# A helical minibinder against an AraC effector-binding domain

The binder covered a mixed surface on an AraC effector-binding domain-containing protein from Bacillota. On one side, helices presented aromatic, methionine and polar side chains. On the other, strands and loops offered exposed backbone, more methionines and acidic groups.

Target sequence: MNYEIVKLKEKTVAGIIIKTSNGDPNMQKVISETWQKFFMEGFYQSILNKKNHNTIGLYTNYENKLNGKYDMMTCCEIFNEDSLPNEIEIIRIPEGKYAKFQIKGNAMEIVGEFWNNLWKMDLNRKFSFDFEEYKGGCDMESAEIDIYISIA

Starting binder, 66 residues: DEDDPERRYVIMMVMVSFRREFKAYRDGDISREELEKIIEQIRKVFERYGLSEDEFERFLRRLMRQ

Computed backbone of the complex, before any changes:
């Protein structure tokens, strides 16, 4: 998979968080249900100060890299923290160096394929903030997704 | 009546978020009755975004082909 190294400025994101682990047999179900909740229970709509329409799947607060618990957040980037509902959590994604991957294709398939292939790559991963950004305006069959992996 | 980019985006993301359930139906792991309950929940969300019945049926058919 092709990537470029980018230096990102800090992002403030707002959304809902769950904790899971790759060893949890329900991990994929819990992550999927968090995305469903974000849209179906009105959390996405409740964030009024979005920088854009895009949603972000953020993985952070890793307790032991691949072998421990981590937080997964469904969220949007925001201009400021004003007027957010009580249930909405806020995280700052730090400025720093990331490996940026641009993937395109059927939204139902390409993200899972990305994560399966990432484990085969020789990246110097930090396991700090890793996120996928679903670009607005795309069709399901030709979705555009940017994935940022924190690196040393 | 006006095309709303945010509405189209949300519709796409909702469909993607249910991909596991639709695959489970195609694989025979959940019943048609279980699938129809999920479809009804999705329909209610789309009504909040002003989606017409025809638009919903088209998106549903595309999802079911996955």
């Amino acid at each position: 998979m092709n990537y470029e190294i980018v230096k990102l400025k800090e992002k403030t994101v707002a959304g809902i968080i769950i904790k899971t682990s790759n060893g949890d047999p329900n991990m994929q179900k819990v992550i999927s249900e968090t995305w469903q909740k974000f849209f179906m229970e009105g959390f996405y709509q409740s964030i009024l100060n979005k920088k854009n329409h895009n949603t972000i799947g953020l993985y952070t607060n890793y307790e032991n890299k691949l072998n421990g618990k981590y937080d997964m957040m469904t969220c949007c980037e925001i201009f400021n923290e004003d007027s957010l509902p009580n249930e909405i959590e806020i995280i700052r994604i730090p400025e720093g160096k990331y490996a940026k991957f641009q993937i395109k294709g059927n939204a139902m398939e390409i993200v899972g394929e990305f994560w399966n292939n990432l484990w085969k790559m020789d990246l110097n991963r930090k396991f700090s903030f890793d996120f996928e950004e679903y670009k607005g305006g795309c069709d399901m069959e030709s979705a555009e997704i940017d994935i940022y992996i924190s690196i040393a | 009546d006006e095309d709303d980019p945010e509405r189209r985006y949300v519709i796409m993301m909702v469909m993607v978020s249910f991909r596991r359930e639709f695959k489970a139906y195609r694989d025979g792991d959940i019943s048609r009755e279980e699938l129809e309950k999920i479809i009804e929940q999705i329909r209610k969300v789309f009504e909040r975004y002003g989606l017409s019945e025809d638009e919903f049926e088209r998106f549903l058919r595309r999802l079911m082909r996955q």

The binder's first helix lay across this surface, with the second and third helices at its edges. All structures and outcomes here were computed rather than measured, and real binding may differ. Mutations always refer to the binder and their contact partners to the target, and each mutant was made from the incumbent, the best design at that point.

## 1. Glu6Lys + Phe18Glu

In the first helix, Glu6 rested against His53, and Phe18 against Gln36 and Met40. The pair was predicted to render the binder far less potent. No reliable bound arrangement emerged. Placing a carboxylate against methionine was plausibly costly, although the charge reversal may also have contributed.

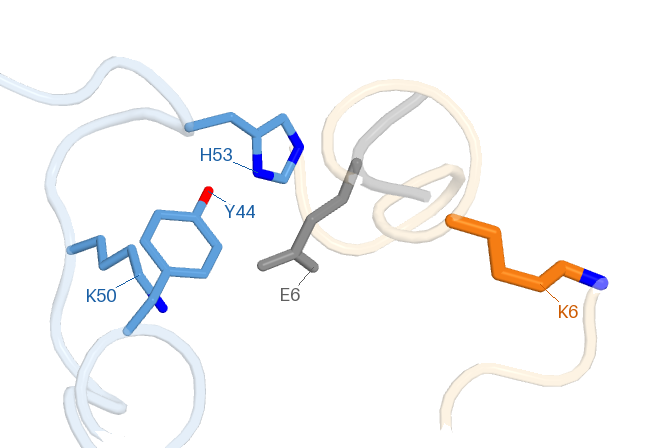
Glu6Lys, overlaid on the earlier design's pose, with the old side chain gray, the new one orange and target Tyr44, Lys50 and His53 blue. The close-ups each come from a single predicted structure, whose polar contacts are dashed; the description keeps to bonds found in a majority of the models.

## 2. Glu21Arg + Arg62Phe

Glu21 hydrogen-bonded to Gln36, while Arg62, in the third helix, formed a salt bridge with Glu141. The prediction marked this mutant as strongly affinity-reducing. It could not be placed on the target with confidence, so the loss of either polar interaction remained a possible cause.

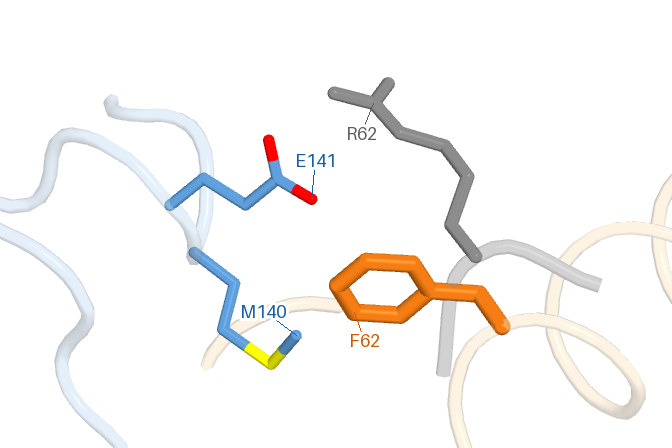
Arg62Phe beside target Met140 and Glu141.

## 3. Phe18His

This mutation changed only the ring lying against Gln36 and Met40. The mutant's predicted affinity probably sank below the incumbent's. Histidine kept both contacts, suggesting that this patch preferred the larger, more hydrophobic phenyl ring.

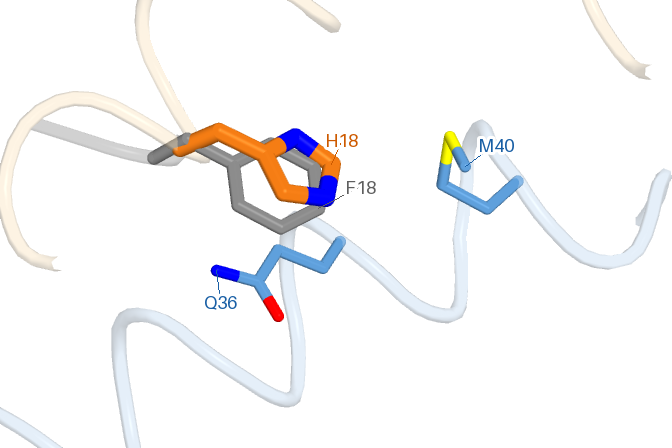
Phe18His beside target Gln36 and Met40.

## 4. Ser17Gly + Arg20Ala

Ser17 sat against Trp35 and Gln36, while Arg20 hydrogen-bonded to Gln28 and touched Lys29. With these mutations, the incumbent was expected to remain much the better binder. Glycine kept the backbone hydrogen bonds to Ser32 and Gln36 but lost the packing, and alanine only grazed Ser32. Contacts with target His53 and Asn54 also disappeared. Lost packing and glycine's tendency to loosen helices could both have mattered.

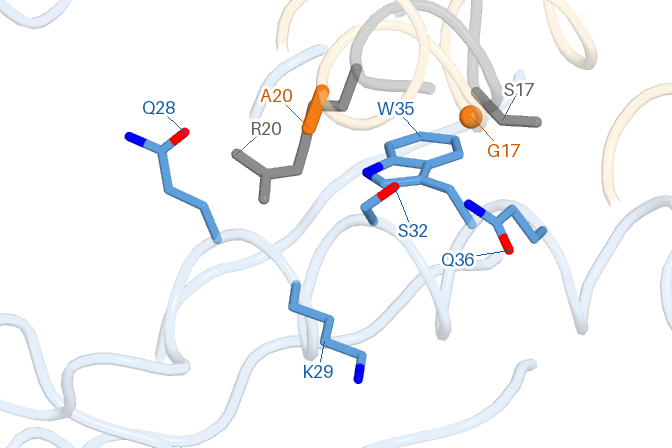
Ser17Gly + Arg20Ala with target Gln28, Lys29, Ser32, Trp35 and Gln36.

## 5. Ser17Gln + Gln66Asn

Ser17 lay close to Trp35 and Gln36, and the terminal Gln66 hydrogen-bonded to Asn106. Together, the mutations made the binder far less potent in the prediction. There was no trustworthy pose to inspect, but glutamine may have been too large for the space around position 17.

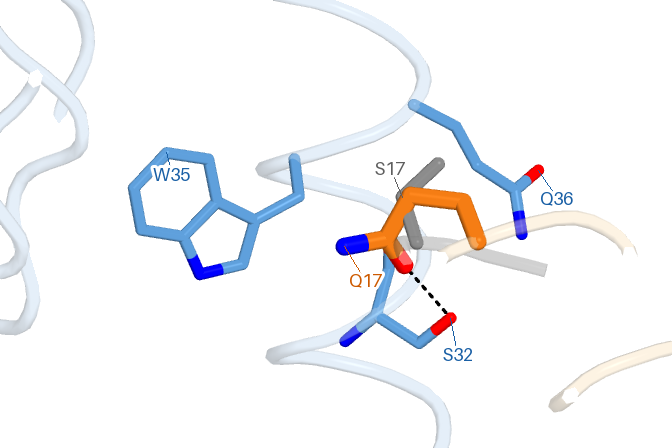
Ser17Gln with target Ser32, Trp35 and Gln36.

## 6. Phe18Leu + Glu21Ala

Both original residues met Gln36, and Phe18 also covered Met40. The computed effect was a large reduction in affinity. The binding geometry was left uncertain. Removing a ring and a hydrogen-bonding group together may have stripped too much from around target Gln36.

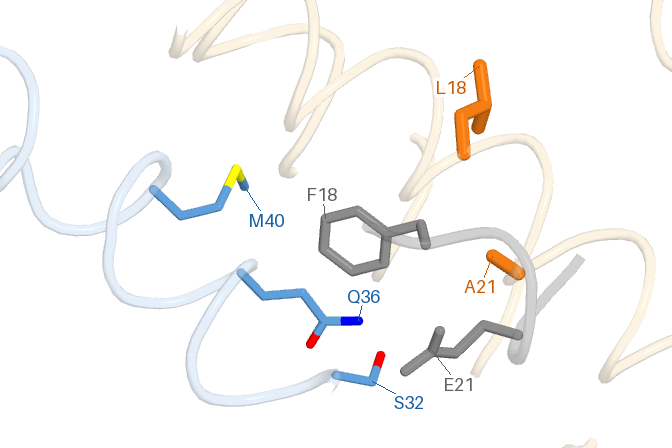
Phe18Leu + Glu21Ala, overlaid on the earlier design's pose, with target Ser32, Gln36 and Met40.

## 7. Val45Phe

Val45, in the second helix, touched Met40. The mutant's modelled affinity probably rose above that of the starting design, and it became the incumbent. Phenylalanine reached both Phe39 and Met40, while binder Tyr9, Val10 and Met15 gained contacts with Tyr44, Phe39 and Met108, respectively. The larger side chain probably filled out the hydrophobic interface and helped seat the first helix.

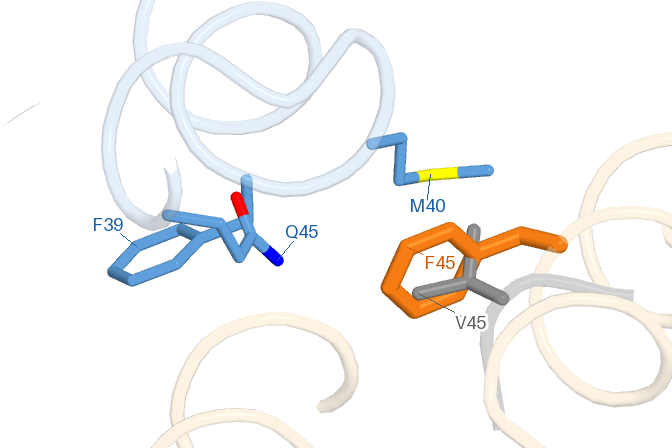
Val45Phe with target Phe39, Met40 and Gln45.

## 8. Tyr9His + Val16Leu

Tyr9 made broad contacts, including Phe39, Tyr44 and His53, and hydrogen-bonded to Thr55 and the backbones of Thr55 and Tyr134. Val16 touched Ala107. With this pair, the incumbent was predicted to be outperformed, and both mutations were carried forward alongside Val45Phe.

Histidine kept a hydrogen bond to Thr55 and bonded to the backbones of His53 and Lys135. Leucine spanned Ala107, Met108 and Tyr134. Elsewhere, binder Glu6 and Arg20 picked up hydrogen bonds to Tyr44 and Gln28, although Glu21 came near the like charge of Glu33. A compact polar ring may have suited the exposed backbone, and leucine the hydrophobic patch, but their contributions could not be separated.

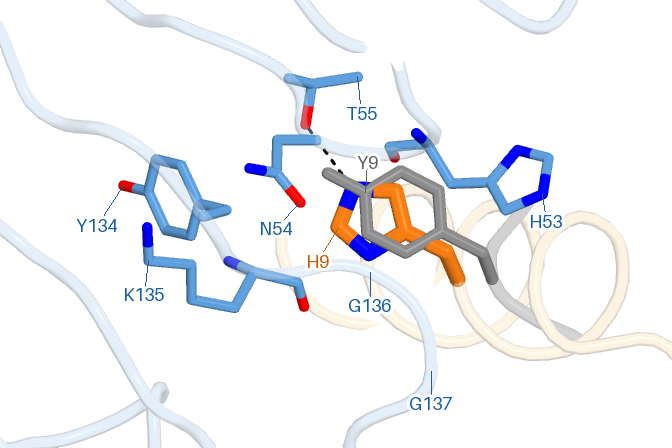
Tyr9His among target His53, Thr55, Tyr134, Lys135 and Gly136.

## 9. Leu16Ile

Leu16 contacted Ala107, Met108 and Tyr134. Its isomer left the binder about as potent in the prediction, so leucine stayed. Isoleucine touched only Ala107, which suggested that leucine's extra reach was not essential.

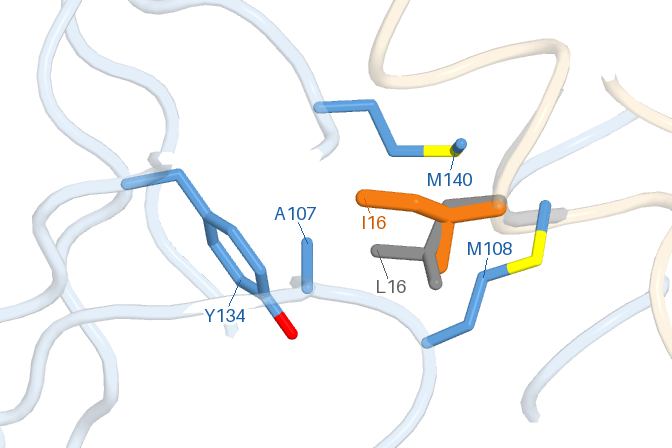
Leu16Ile with target Ala107, Met108, Tyr134 and Met140.

## 10. Gln66Asn

Gln66 hydrogen-bonded to Asn106 and leaned on Met108. Shortening it was computed to be affinity-neutral, and the change was not kept. Asparagine retained only the Met108 contact. The terminal hydrogen bond seemed dispensable, pointing to Ser17Gln as the likelier problem in mutant 5.

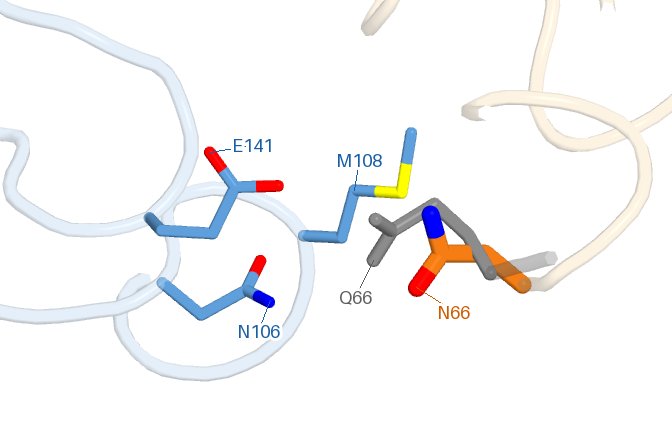
Gln66Asn with target Asn106, Met108 and Glu141.

## 11. Met15Leu + Arg20Leu

Met15 lay against Met108 and Met140, and Arg20 hydrogen-bonded to Gln28. Predicted affinity probably fell below the incumbent's. Leu15 scarcely reached either methionine, while Leu20 touched Gln28 without bonding to it. Both sites may have needed longer side chains, though neither change was tested alone.

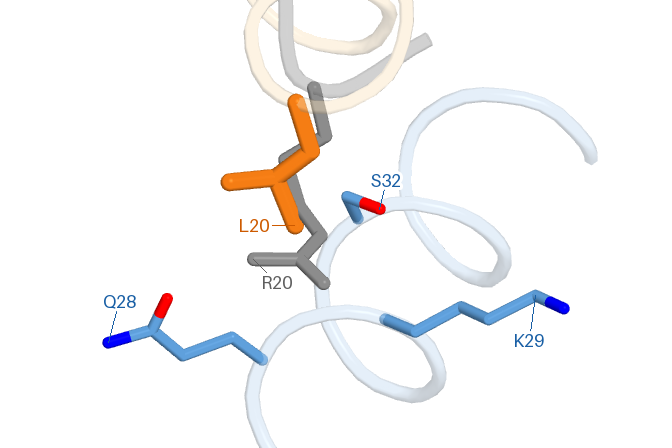
Arg20Leu with target Gln28, Lys29 and Ser32.

## 12. Phe45Leu + Tyr49Leu

In the second helix, Phe45 covered Met40, and Tyr49 brushed the target's Gln45. Against this mutant, the incumbent was expected to remain the better binder. Leu45 still met Met40, but Leu49 had no consistent partner, and binder Gln41 and Met15 lost contact with Met40 and Met108, respectively. Aromatic bulk in this helix may have supported the surrounding packing.

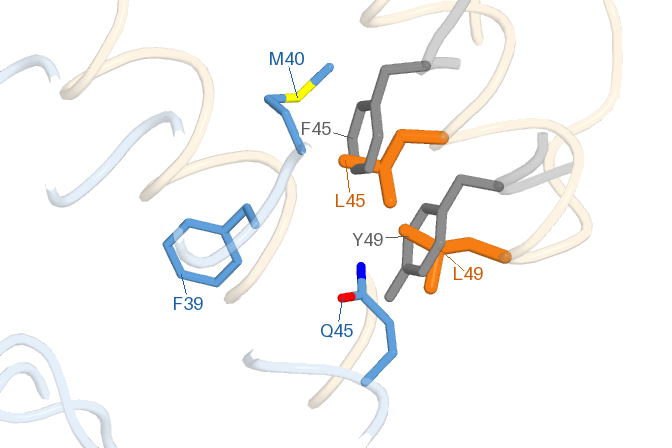
Phe45Leu + Tyr49Leu with target Phe39, Met40 and Gln45.

## 13. Ser17Ala

Ser17 nestled against Trp35 and Gln36, with a backbone hydrogen bond to the latter. Alanine was predicted to make the binder neither more nor less potent, and serine was retained. Those contacts survived, joined by a backbone bond to Ser32, so small size apparently mattered more than the hydroxyl.

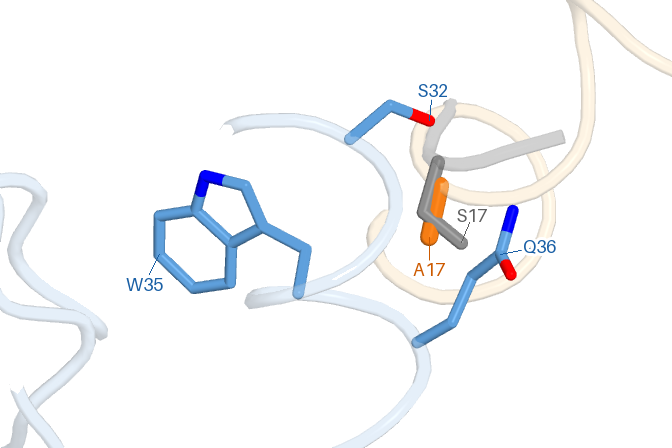
Ser17Ala with target Ser32, Trp35 and Gln36.

## 14. Arg19His

Arg19, in the first helix, lay along Met108. The mutation was affinity-neutral in the prediction and was not adopted. Histidine preserved the contact, suggesting that the methionine needed a surface to rest against more than a positive charge.

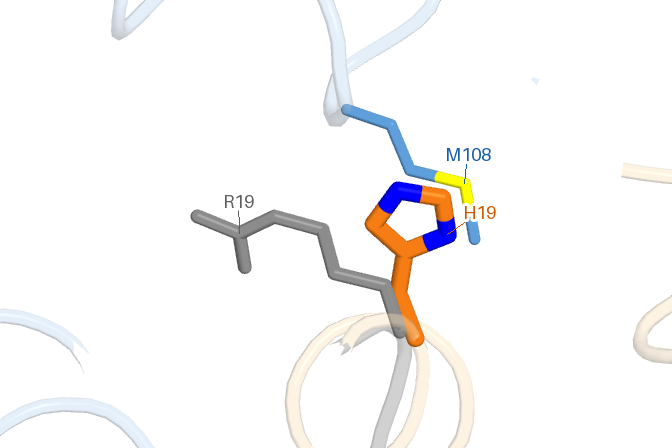
Arg19His beside target Met108.

## 15. Arg62Glu

By now Arg62 only skimmed Asp139 and Met140. With its charge reversed, computed affinity probably stayed level with that of the incumbent, which was kept. Glutamate approached the like-charged Glu141 without evident cost, perhaps because this edge was exposed to solvent. That made Glu21Arg the stronger suspect in mutant 2, although the background differed.

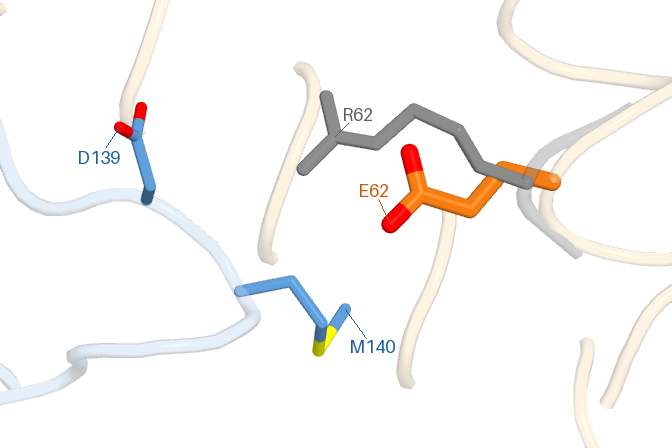
Arg62Glu beside target Asp139 and Met140.

## 16. Gln41Ser

Gln41, in the second helix, flanked Met40. With serine there, the incumbent was expected to be matched as a binder, and it stayed in place. Serine hardly reached Met40, while binder Gln66 gained a hydrogen bond to Glu141. The lost packing was presumably minor or compensated.

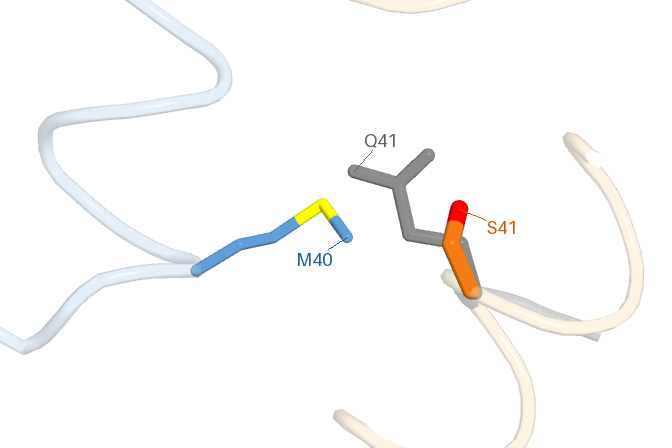
Gln41Ser beside target Met40.

## 17. Val10Ile + Glu21Asp

Val10 contacted Phe39 and Tyr44, while Glu21 hydrogen-bonded to Gln36 near Glu33. The pair left predicted potency essentially unchanged and was not carried forward. Isoleucine kept both aromatic partners, and aspartate kept the hydrogen bond without the close approach to Glu33. Both conservative changes seemed to preserve the relevant chemistry.

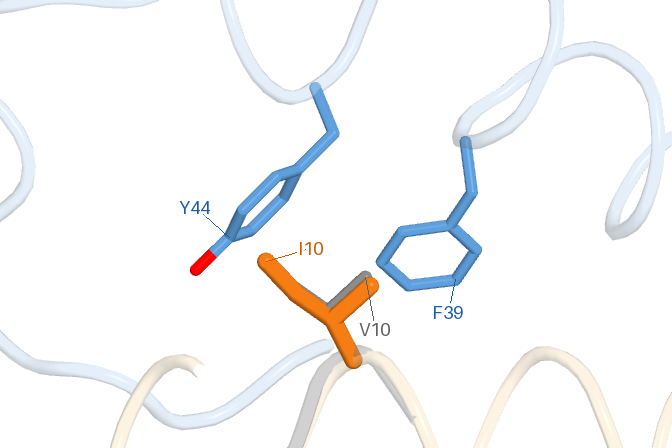
Val10Ile beside target Phe39 and Tyr44.

## 18. Ser17Thr + Glu21Gln

Ser17 and Glu21, one helical turn apart, both engaged Gln36, with the serine also against Trp35. The prediction classed this pair as strongly affinity-reducing. The local packing and hydrogen bonds persisted and did not explain the drop. Farther away, binder Glu6 and Gln66 lost their bonds to Tyr44 and Asn106, and Met15 lost contact with Met108. Threonine's branching or the missing negative charge may have shifted the helix.

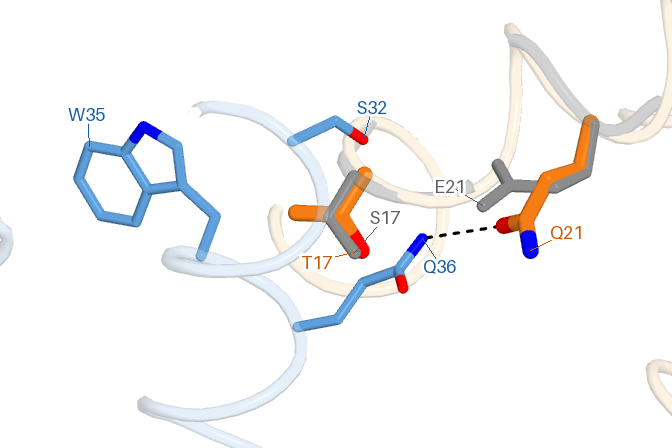
Ser17Thr + Glu21Gln with target Ser32, Trp35 and Gln36.

## What this target wants from a binder

The best design was mutant 8, carrying Tyr9His + Val16Leu + Val45Phe. It was predicted to bind far better than the start, with a confidently modelled interface.

Final sequence: DEDDPERRHVIMMVMLSFRREFKAYRDGDISREELEKIIEQIRKFFERYGLSEDEFERFLRRLMRQ

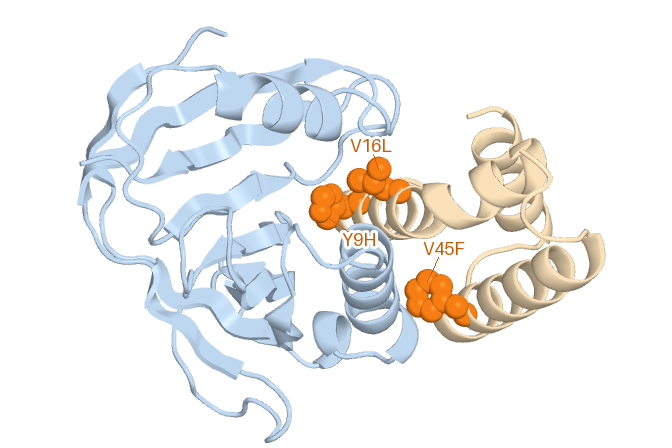
The final complex, with the target pale blue, the binder pale orange and side chains that differ from the start as orange spheres.

The predictions favored hydrophobic cover for target Phe39 and Met40, best supplied by phenylalanines at binder positions 18 and 45, each supported by a single mutation. They also favored histidine at 9, facing Thr55 and nearby backbone, together with leucine or isoleucine at 16. Valine or isoleucine served at 10. Binder Met12, Met13 and Val14 contributed packing but were never varied.

Position 17 did best with serine or alanine, whereas every pair containing glycine, threonine or glutamine there fared far worse. Paired mutations likewise suggested, without isolating the cause, keeping methionine at 15, arginine at 20 and an acidic residue at 21. Positions 19, 41, 62 and 66 tolerated the single changes tried. Above all, the predictions argued against putting a polar residue at 18, trimming the second helix's aromatics, or crowding target Trp35 and Gln36.